User: The target is sugar fermentation stimulation protein B from Gammaproteobacteria.

Target sequence: MSDVNSKGSQKKGQLSSTEKNWHRADIIAAIRKQGTTLSELSRQAGLHQRTLYNVLERPWSKAEKIVSDCIGVPVEEIWPERYKSQLMKEK

Starting nanobody: EVQLVESGGGLVQPGGSLTLSCAASGFTSSIAITAWYRQAPGKKRELVAYITRSGTTEYMKSVKGRFTISRDNAKNSVYLQMNSLRAEDTAVYYCAAIGSADNDLYWGQGTLVTVSS

Backbone model:
């Protein structure tokens, strides 16, 4: 039981993608693979360069869509836990 | 405009089976999650099961193993197969959906399931 590690086996972290939110590092990497950065997306949206980083910490529909459009993955696949919470609140 | 239309409700004996259908139309973006809720007389509406666009499913504890949610993308429809029905499954069943581009939850009009001898 050496759970001290830093999450080590990330390569099989074939994320169980639809049940857990993507790790913030994976989101940032996916954006960079599209040739841009979260700071640049923030500036392009008319925001301060650090503002869009808040999407990594808490739900924010507009920013989620910006990230989703950038990396080509639907918002509910990047942050499934956020959508699951909405269902549980019962409208 | 968005529409969700449920069908398949009816009267069934305990131990029986029934399949509910939910046909969706009018969504301008793809549907992120489709869910079934139910509401028994005098009770609050409760989430029964949901299925995501990628096919992940979840069920409330009391129906797990008896109910199966599935989707047919070609028909833009979601189904709830209900087996081993019990009297406490009696309720109006509602289909609900969240579109990928927004957080709004859209509702159908409901279909009644009555489980009684």
């Amino acid at each position: 039981m050496s759970d001290v590690n830093s999450k080590g086996s990330q390569k099989k972290g074939q994320l169980s993608s639809t049940e857990k939110n993507w790790h913030r590092a994976d989101i940032i990497a996916a954006i960079r693979k599209q040739g841009t950065t979260l700071s640049e997306l923030s500036r392009q949206a008319g925001l301060h360069q650090r503002t869009l980083y808040n999407v990594l910490e808490r739900p924010w529909s507009k920013a989620e869509k910006i990230v989703s459009d950038c990396i080509g993955v639907p918002v509910e696949e990047i942050w499934p836990e956020r959508y699951k919470s909405q269902l549980m609140k019962e409208k | 405009e968005v529409q969700l239309v449920e069908s398949g409700g009816g009267l069934v004996q305990p131990g029986g089976s029934l399949t509910l259908s939910c046909a969706a139309s009018g969504f301008t973006s793809s549907i992120a999650i489709t869910a079934w809720y139910r509401q028994a007389p005098g009770k609050k509406r409760e989430l029964v099961a949901y299925i995501t666009r990628s096919g992940t499913t979840e069920y409330m504890k009391s129906v797990k193993g008896r109910f199966t949610i599935s989707r047919d993308n070609a028909k833009n429809s979601v189904y709830l197969q209900m087996n081993s029905l019990r009297a406490e499954d009696t309720a109006v069943y509602y289909c609900a959906a969240i579109g990928s581009a927004d957080n709004d939850l859209y509702w159908g009009q409901g279909t009644l399931v009555t489980v009684s001898s």

Model: Every structure and binding outcome here is computed rather than measured.

User: Would ordering A35M/Y50W/S54H/D102L give me a better binder?

Model: No, a worse one is predicted. These replacements add bulk across all three CDRs, but neither design docks reliably, so contacts cannot explain the loss. The starting nanobody remains the incumbent.

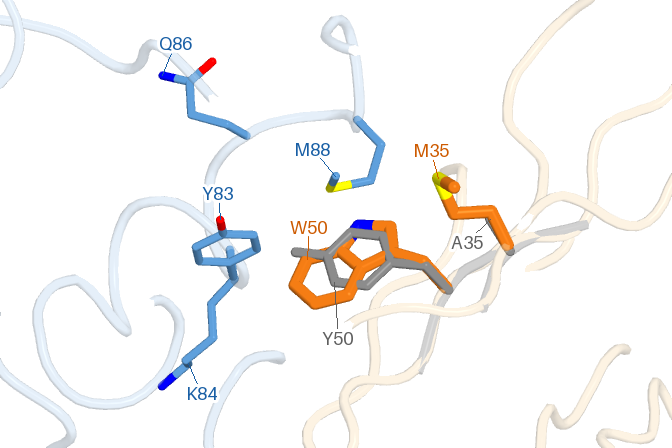
Y50W and A35M near target Y83, K84, Q86 and M88, with old side chains overlaid in gray, new ones orange and target residues blue. These views use one predicted model apiece and draw its polar contacts as dashes; the text goes by what most predictions agree on, which may be fewer bonds.

User: Suppose I introduce A35R/Y50T. What happens to binding?

Model: Predicted binding decreases. CDR1 gains a charge and CDR2 loses an aromatic ring, but there is still no dependable pose to interpret.

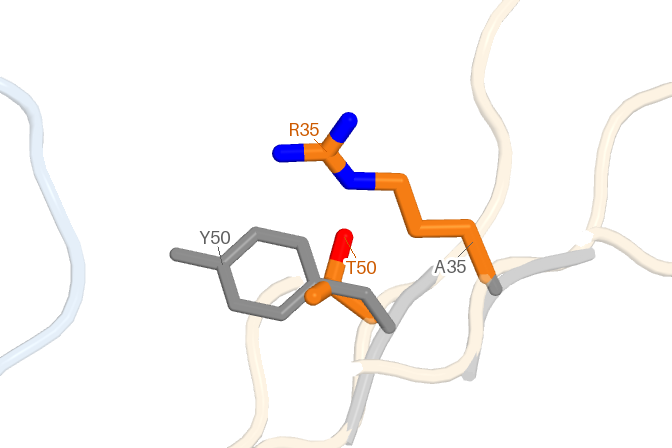
A35R and Y50T, with no target residue near enough to draw.

User: Does the A32P/I33V/R53S/E58D mutant bind less well than the incumbent?

Model: No, it is expected to bind about as well. Its placement is also uncertain, and the incumbent stays.

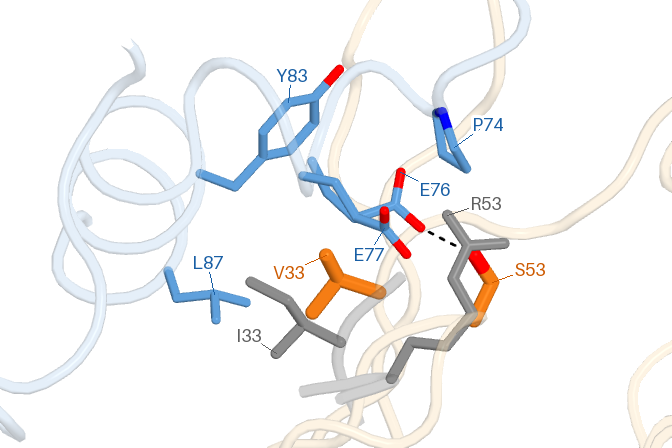
I33V and R53S near target P74, E76, E77, Y83 and L87.

User: How would binding shift with I33L/T56V/I98G/D102L?

Model: It is predicted to weaken. CDR3 loses a branched side chain and a charge, but without a trustworthy pose the cause is unclear.

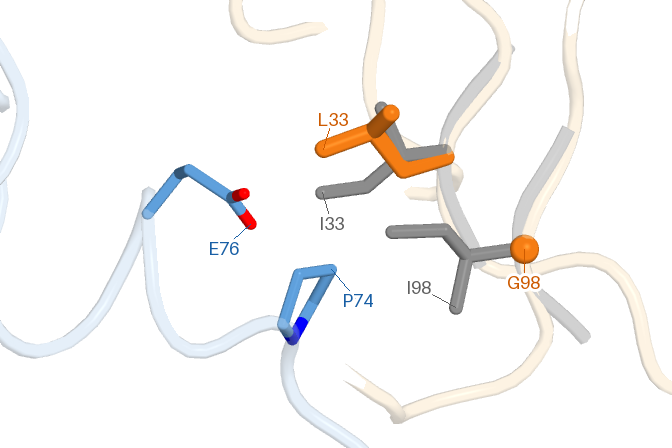
I33L and I98G near target P74 and E76.

User: Would I33V/S54R/I98L/A101V give me a better binder?

Model: Yes, a better predicted binder, and the new incumbent. A credible pose appears: binder V33 rests against target L87, and binder L98 against target Y83 and Q86. In CDR2, R54 forms salt bridges with target E19 and E77, while V101 in CDR3 grazes target K65. Nonpolar packing and complementary charge plausibly cooperate, though no replacement is isolated.

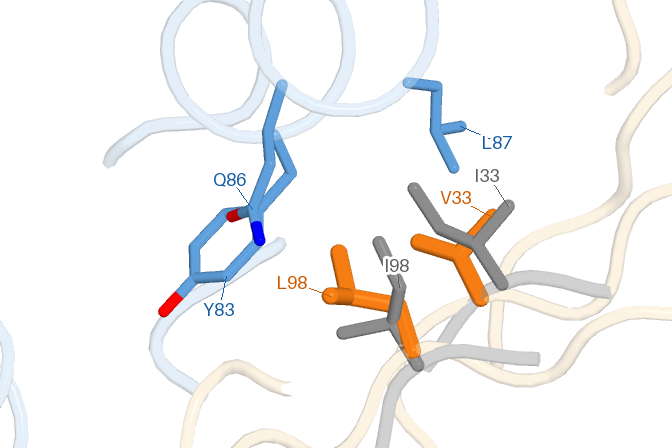
I98L and I33V beside target Y83, Q86 and L87.

User: What happens if I introduce R54G/E58D?

Model: Computed binding increases, and both replacements carry forward. The contacts do not explain it. Binder position 54 loses its salt bridges, while position 58 gives up a hydrogen bond to target T18 and a salt bridge to target K84, ending near the like-charged target E19.

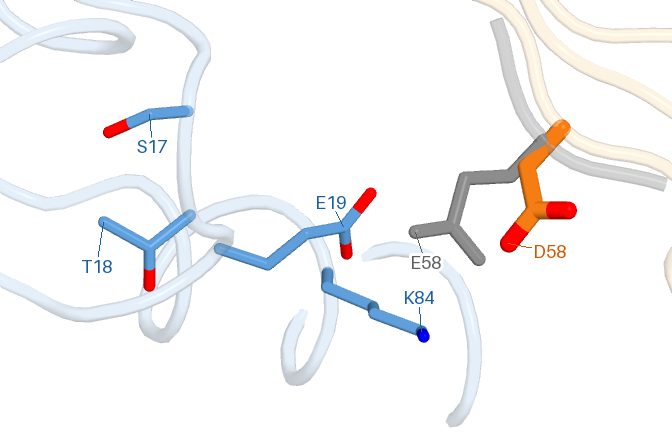
E58D beside target S17, T18, E19 and K84.

User: Does G54R/D104P bind less well than the incumbent?

Model: No, it is modelled to bind better and takes over. Unlike glycine, the restored arginine lies against target P74 and pairs with target E77. Binder position 104 has no lasting contact either way, though proline may stiffen CDR3. The pose moves: binder A32 replaces Y50 and T52 against target Y83, binder T52 meets target E76, and binder V101 leaves target K65 for P59. Either replacement could be responsible.

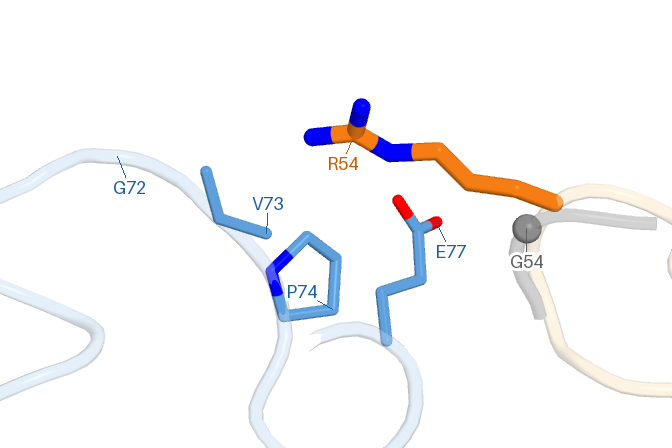
G54R beside target G72, V73, P74 and E77.

User: How would binding shift with D58E/S100R?

Model: It would likely weaken, by prediction. Binder E58 keeps the salt bridge to target K84 but leaves target L15 and approaches target E19, where repulsion may cost it. Binder R100 leans on target S61, which serine only brushes, while binder D102 loses its packing there.

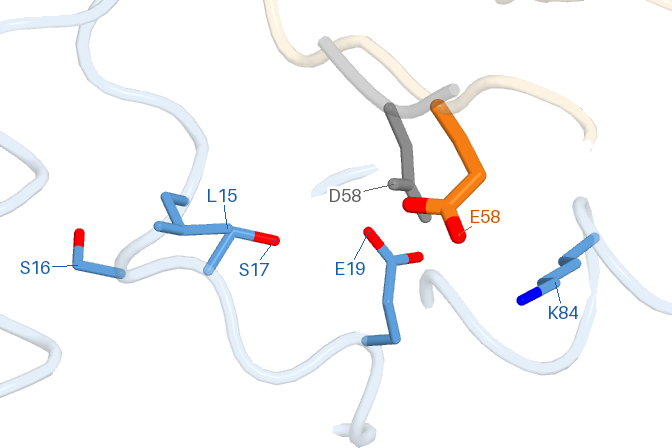
D58E beside target L15, S17, E19 and K84.

User: Would ordering Y50F/R53N/R54G/D58L give me a better binder?

Model: No, a far worse one is predicted. Binder F50 still meets target L87, but the other replacements remove salt bridges to target E76, E77 and K84. The pose changes, and binder D102 loses contacts with target S61. Stripping these charges from CDR2 is a likely cause.

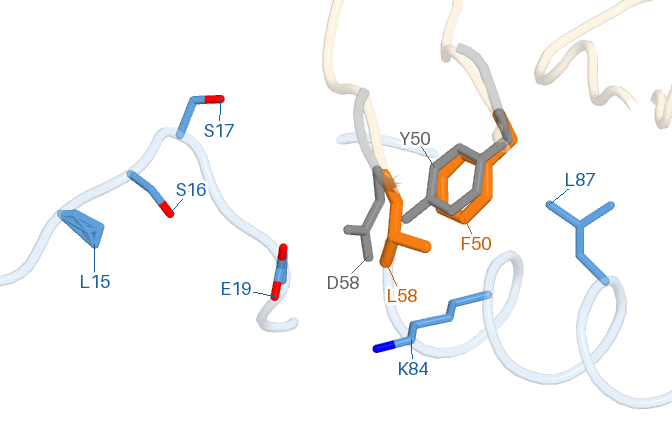
D58L and Y50F beside target L15, E19, K84 and L87.

User: Suppose I introduce R54S/T56S/D58E/N103L. What happens?

Model: Predicted binding decreases. Binder S54 touches target E77 without a salt bridge, binder S56 lets go of target E19, and binder E58 trades its pairing with target K84 for a hydrogen bond to target S17, close to that same acidic E19. Binder position 103 loses its backbone hydrogen bond to target Q86. The blame cannot be divided.

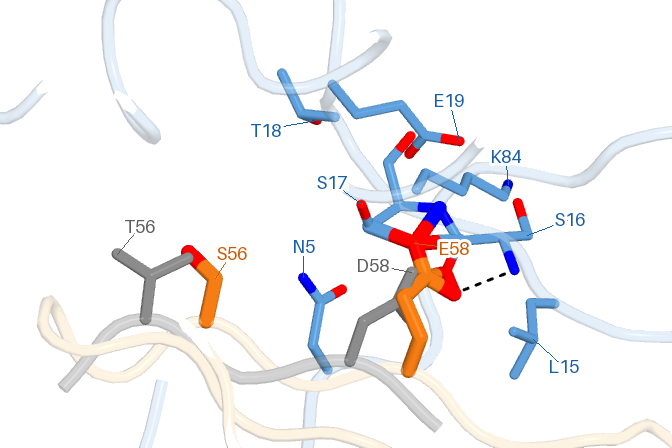
D58E and T56S beside target L15, S17, E19 and K84.

User: Does Y50Q/R53T bind less well than the incumbent?

Model: Yes, far less well in the prediction, with no reliable pose left. In the incumbent, Y50 covers target L87, and R53 lies along target P74 while pairing with target E76. Smaller, neutral polar side chains probably cannot fill those roles.

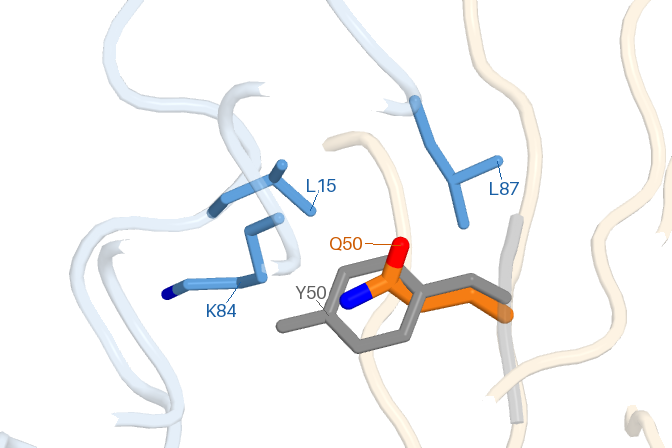
Y50Q beside target L15, K84 and L87.

User: How would binding shift with R53Y/R54H/S100R/N103H?

Model: It is expected to weaken sharply, and the docking becomes uncertain. Both arginines facing target E76 and E77 are gone, and the rings replacing them presumably lack the charge this acidic patch favors.

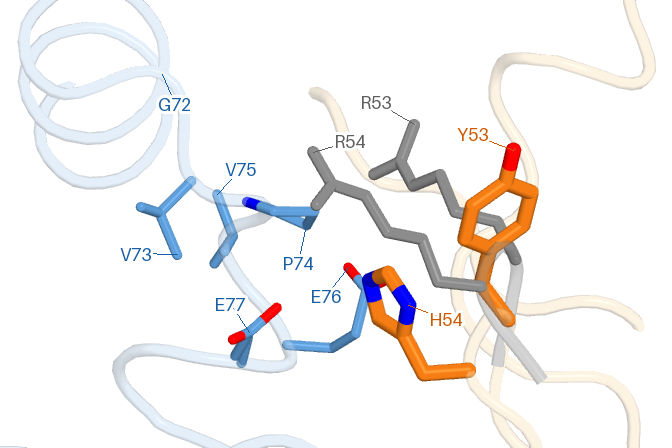
R54H and R53Y beside target P74, E76 and E77.

User: Would S30D/T57S/D58E/S100R give me a better binder?

Model: Yes, a better predicted binder, which becomes the incumbent. Binder E58 leaves target L15 but hydrogen-bonds to target S17 and keeps the bridge to target K84, while binder R100 settles against target S61. Since D58E/S100R alone fares worse, S30D/T57S appears to make the difference, although neither position holds a target contact. The effect may be indirect, as the glutamate now avoids target E19.

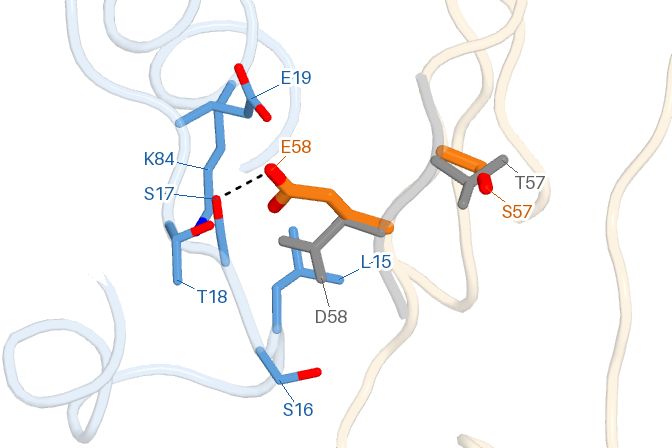
D58E and T57S beside target L15, S17, E19 and K84.

User: What happens if I introduce R54G/T56S/E58D/V101D?

Model: Computed binding falls steeply. Binder V101 nestles among target P59, S61, R82 and Y83, whereas aspartate only skims target K65. The pose moves, and binder positions 53 and 54 lose their salt bridges. A charge probably suits valine's niche poorly, though the other replacements may contribute.

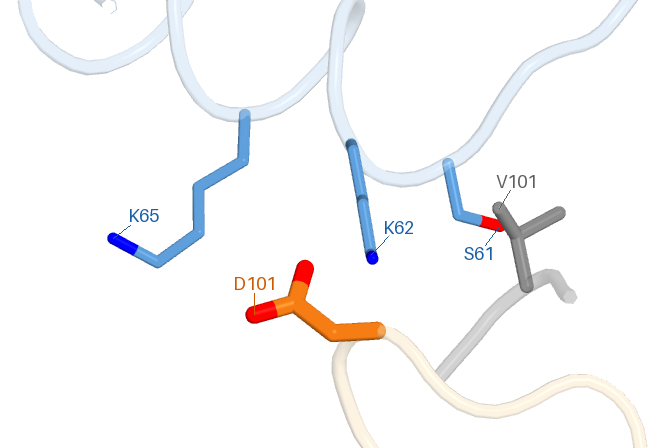
V101D near target S61, K62 and K65.

User: Does Y50H/L98I bind less well than the incumbent?

Model: Yes, far less well, as modelled. Both positions keep their partners: target L87 for binder H50, and target Y83, Q86 and L87 for binder I98. Yet the pose shifts, and binder R53, R100 and V101 lose packing against target E76, S61 and P59, respectively. Side-chain shape here may set how the loops sit.

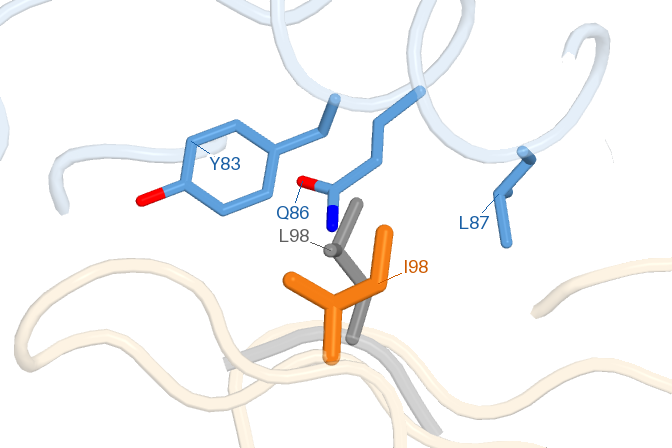
L98I beside target Y83, Q86 and L87.

User: How would binding shift with N103G?

Model: It is predicted to strengthen, and this mutant becomes the incumbent. Binder position 103 gives up its backbone hydrogen bond to target Q86, and binder V33 leaves target Y83, but binder A35 gains target L87 and binder V101 gains target E64. Glycine's flexibility may let CDR3 settle more comfortably.

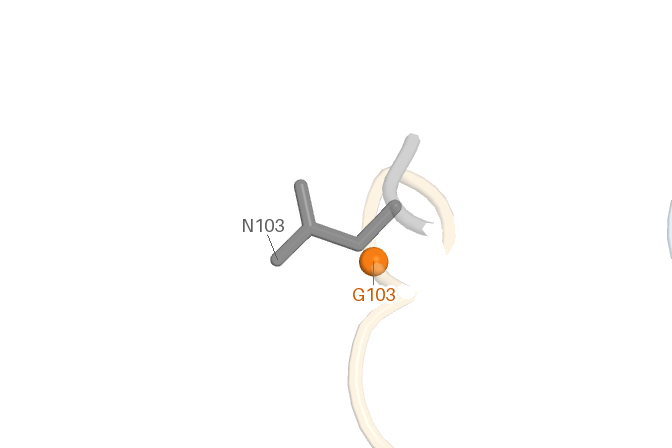
N103G, with no target residue within drawing range.

User: Would ordering Y59W/D102T give me a better binder?

Model: No, a worse one is expected. Binder W59 touches target K7 and G8 but loses tyrosine's backbone pairing with target S16. Binder T102 still hydrogen-bonds to target S61 and takes over target P59 from binder V101. Lost packing at target P74 and E76 may also count.

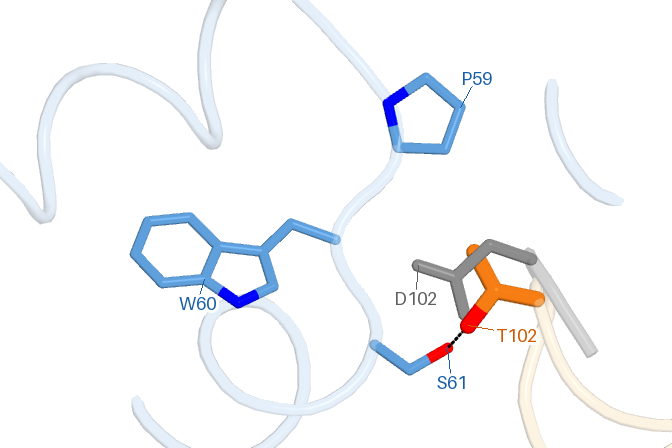
D102T beside target P59, W60 and S61.

User: Suppose I introduce A32R/E58N/L98I/L105N. What happens?

Model: Predicted binding decreases greatly. Binder positions 32 and 98 both leave target Y83, and binder N105 loses leucine's contact with target E90. Binder N58 exchanges the salt bridge to target K84 for hydrogen bonds to target S16 and S17, which apparently cannot offset these losses.

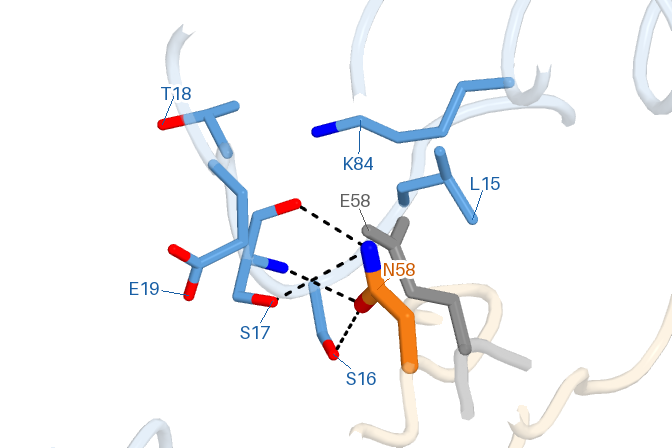
E58N beside target L15, S16, S17 and K84.

User: Which design is best overall?

Model: The incumbent after N103G, predicted to bind far better than the start, with a confident interface. It carries S30D/I33V/S54R/T57S/I98L/S100R/A101V/N103G/D104P.

Final sequence: EVQLVESGGGLVQPGGSLTLSCAASGFTSDIAVTAWYRQAPGKKRELVAYITRRGTSEYMKSVKGRFTISRDNAKNSVYLQMNSLRAEDTAVYYCAALGRVDGPLYWGQGTLVTVSS

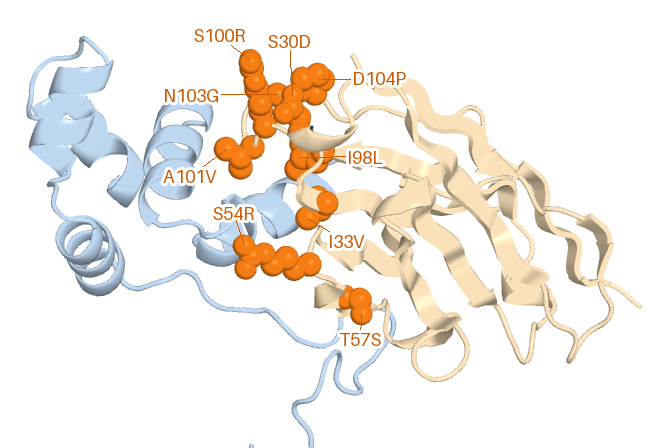
The final complex, with the target pale blue, the binder pale orange and side chains differing from the start as orange spheres.

User: What does this target want from a binder?

Model: The predictions favor nonpolar packing flanked by matched charges. Binder A32, V33, A35, Y50 and L98 cover the target helix around Y83 and L87, suggesting small nonpolar residues in CDR1, an aromatic at 50 and leucine at 98. In CDR3, they favor valine at 101 between target P59 and Y83, aspartate at 102 bonding to target S61, and glycine at 103, the only replacement tested alone.

In CDR2, they favor arginines at 53 and 54 facing target E76 and E77, although one improved mutant does without the second, and an acid at 58 that reaches target K84. They disfavor removing several CDR2 charges together, and mutants carrying glutamine or histidine at binder position 50, aspartate at 101 or a return to isoleucine at 98 fare far worse, though always alongside other replacements.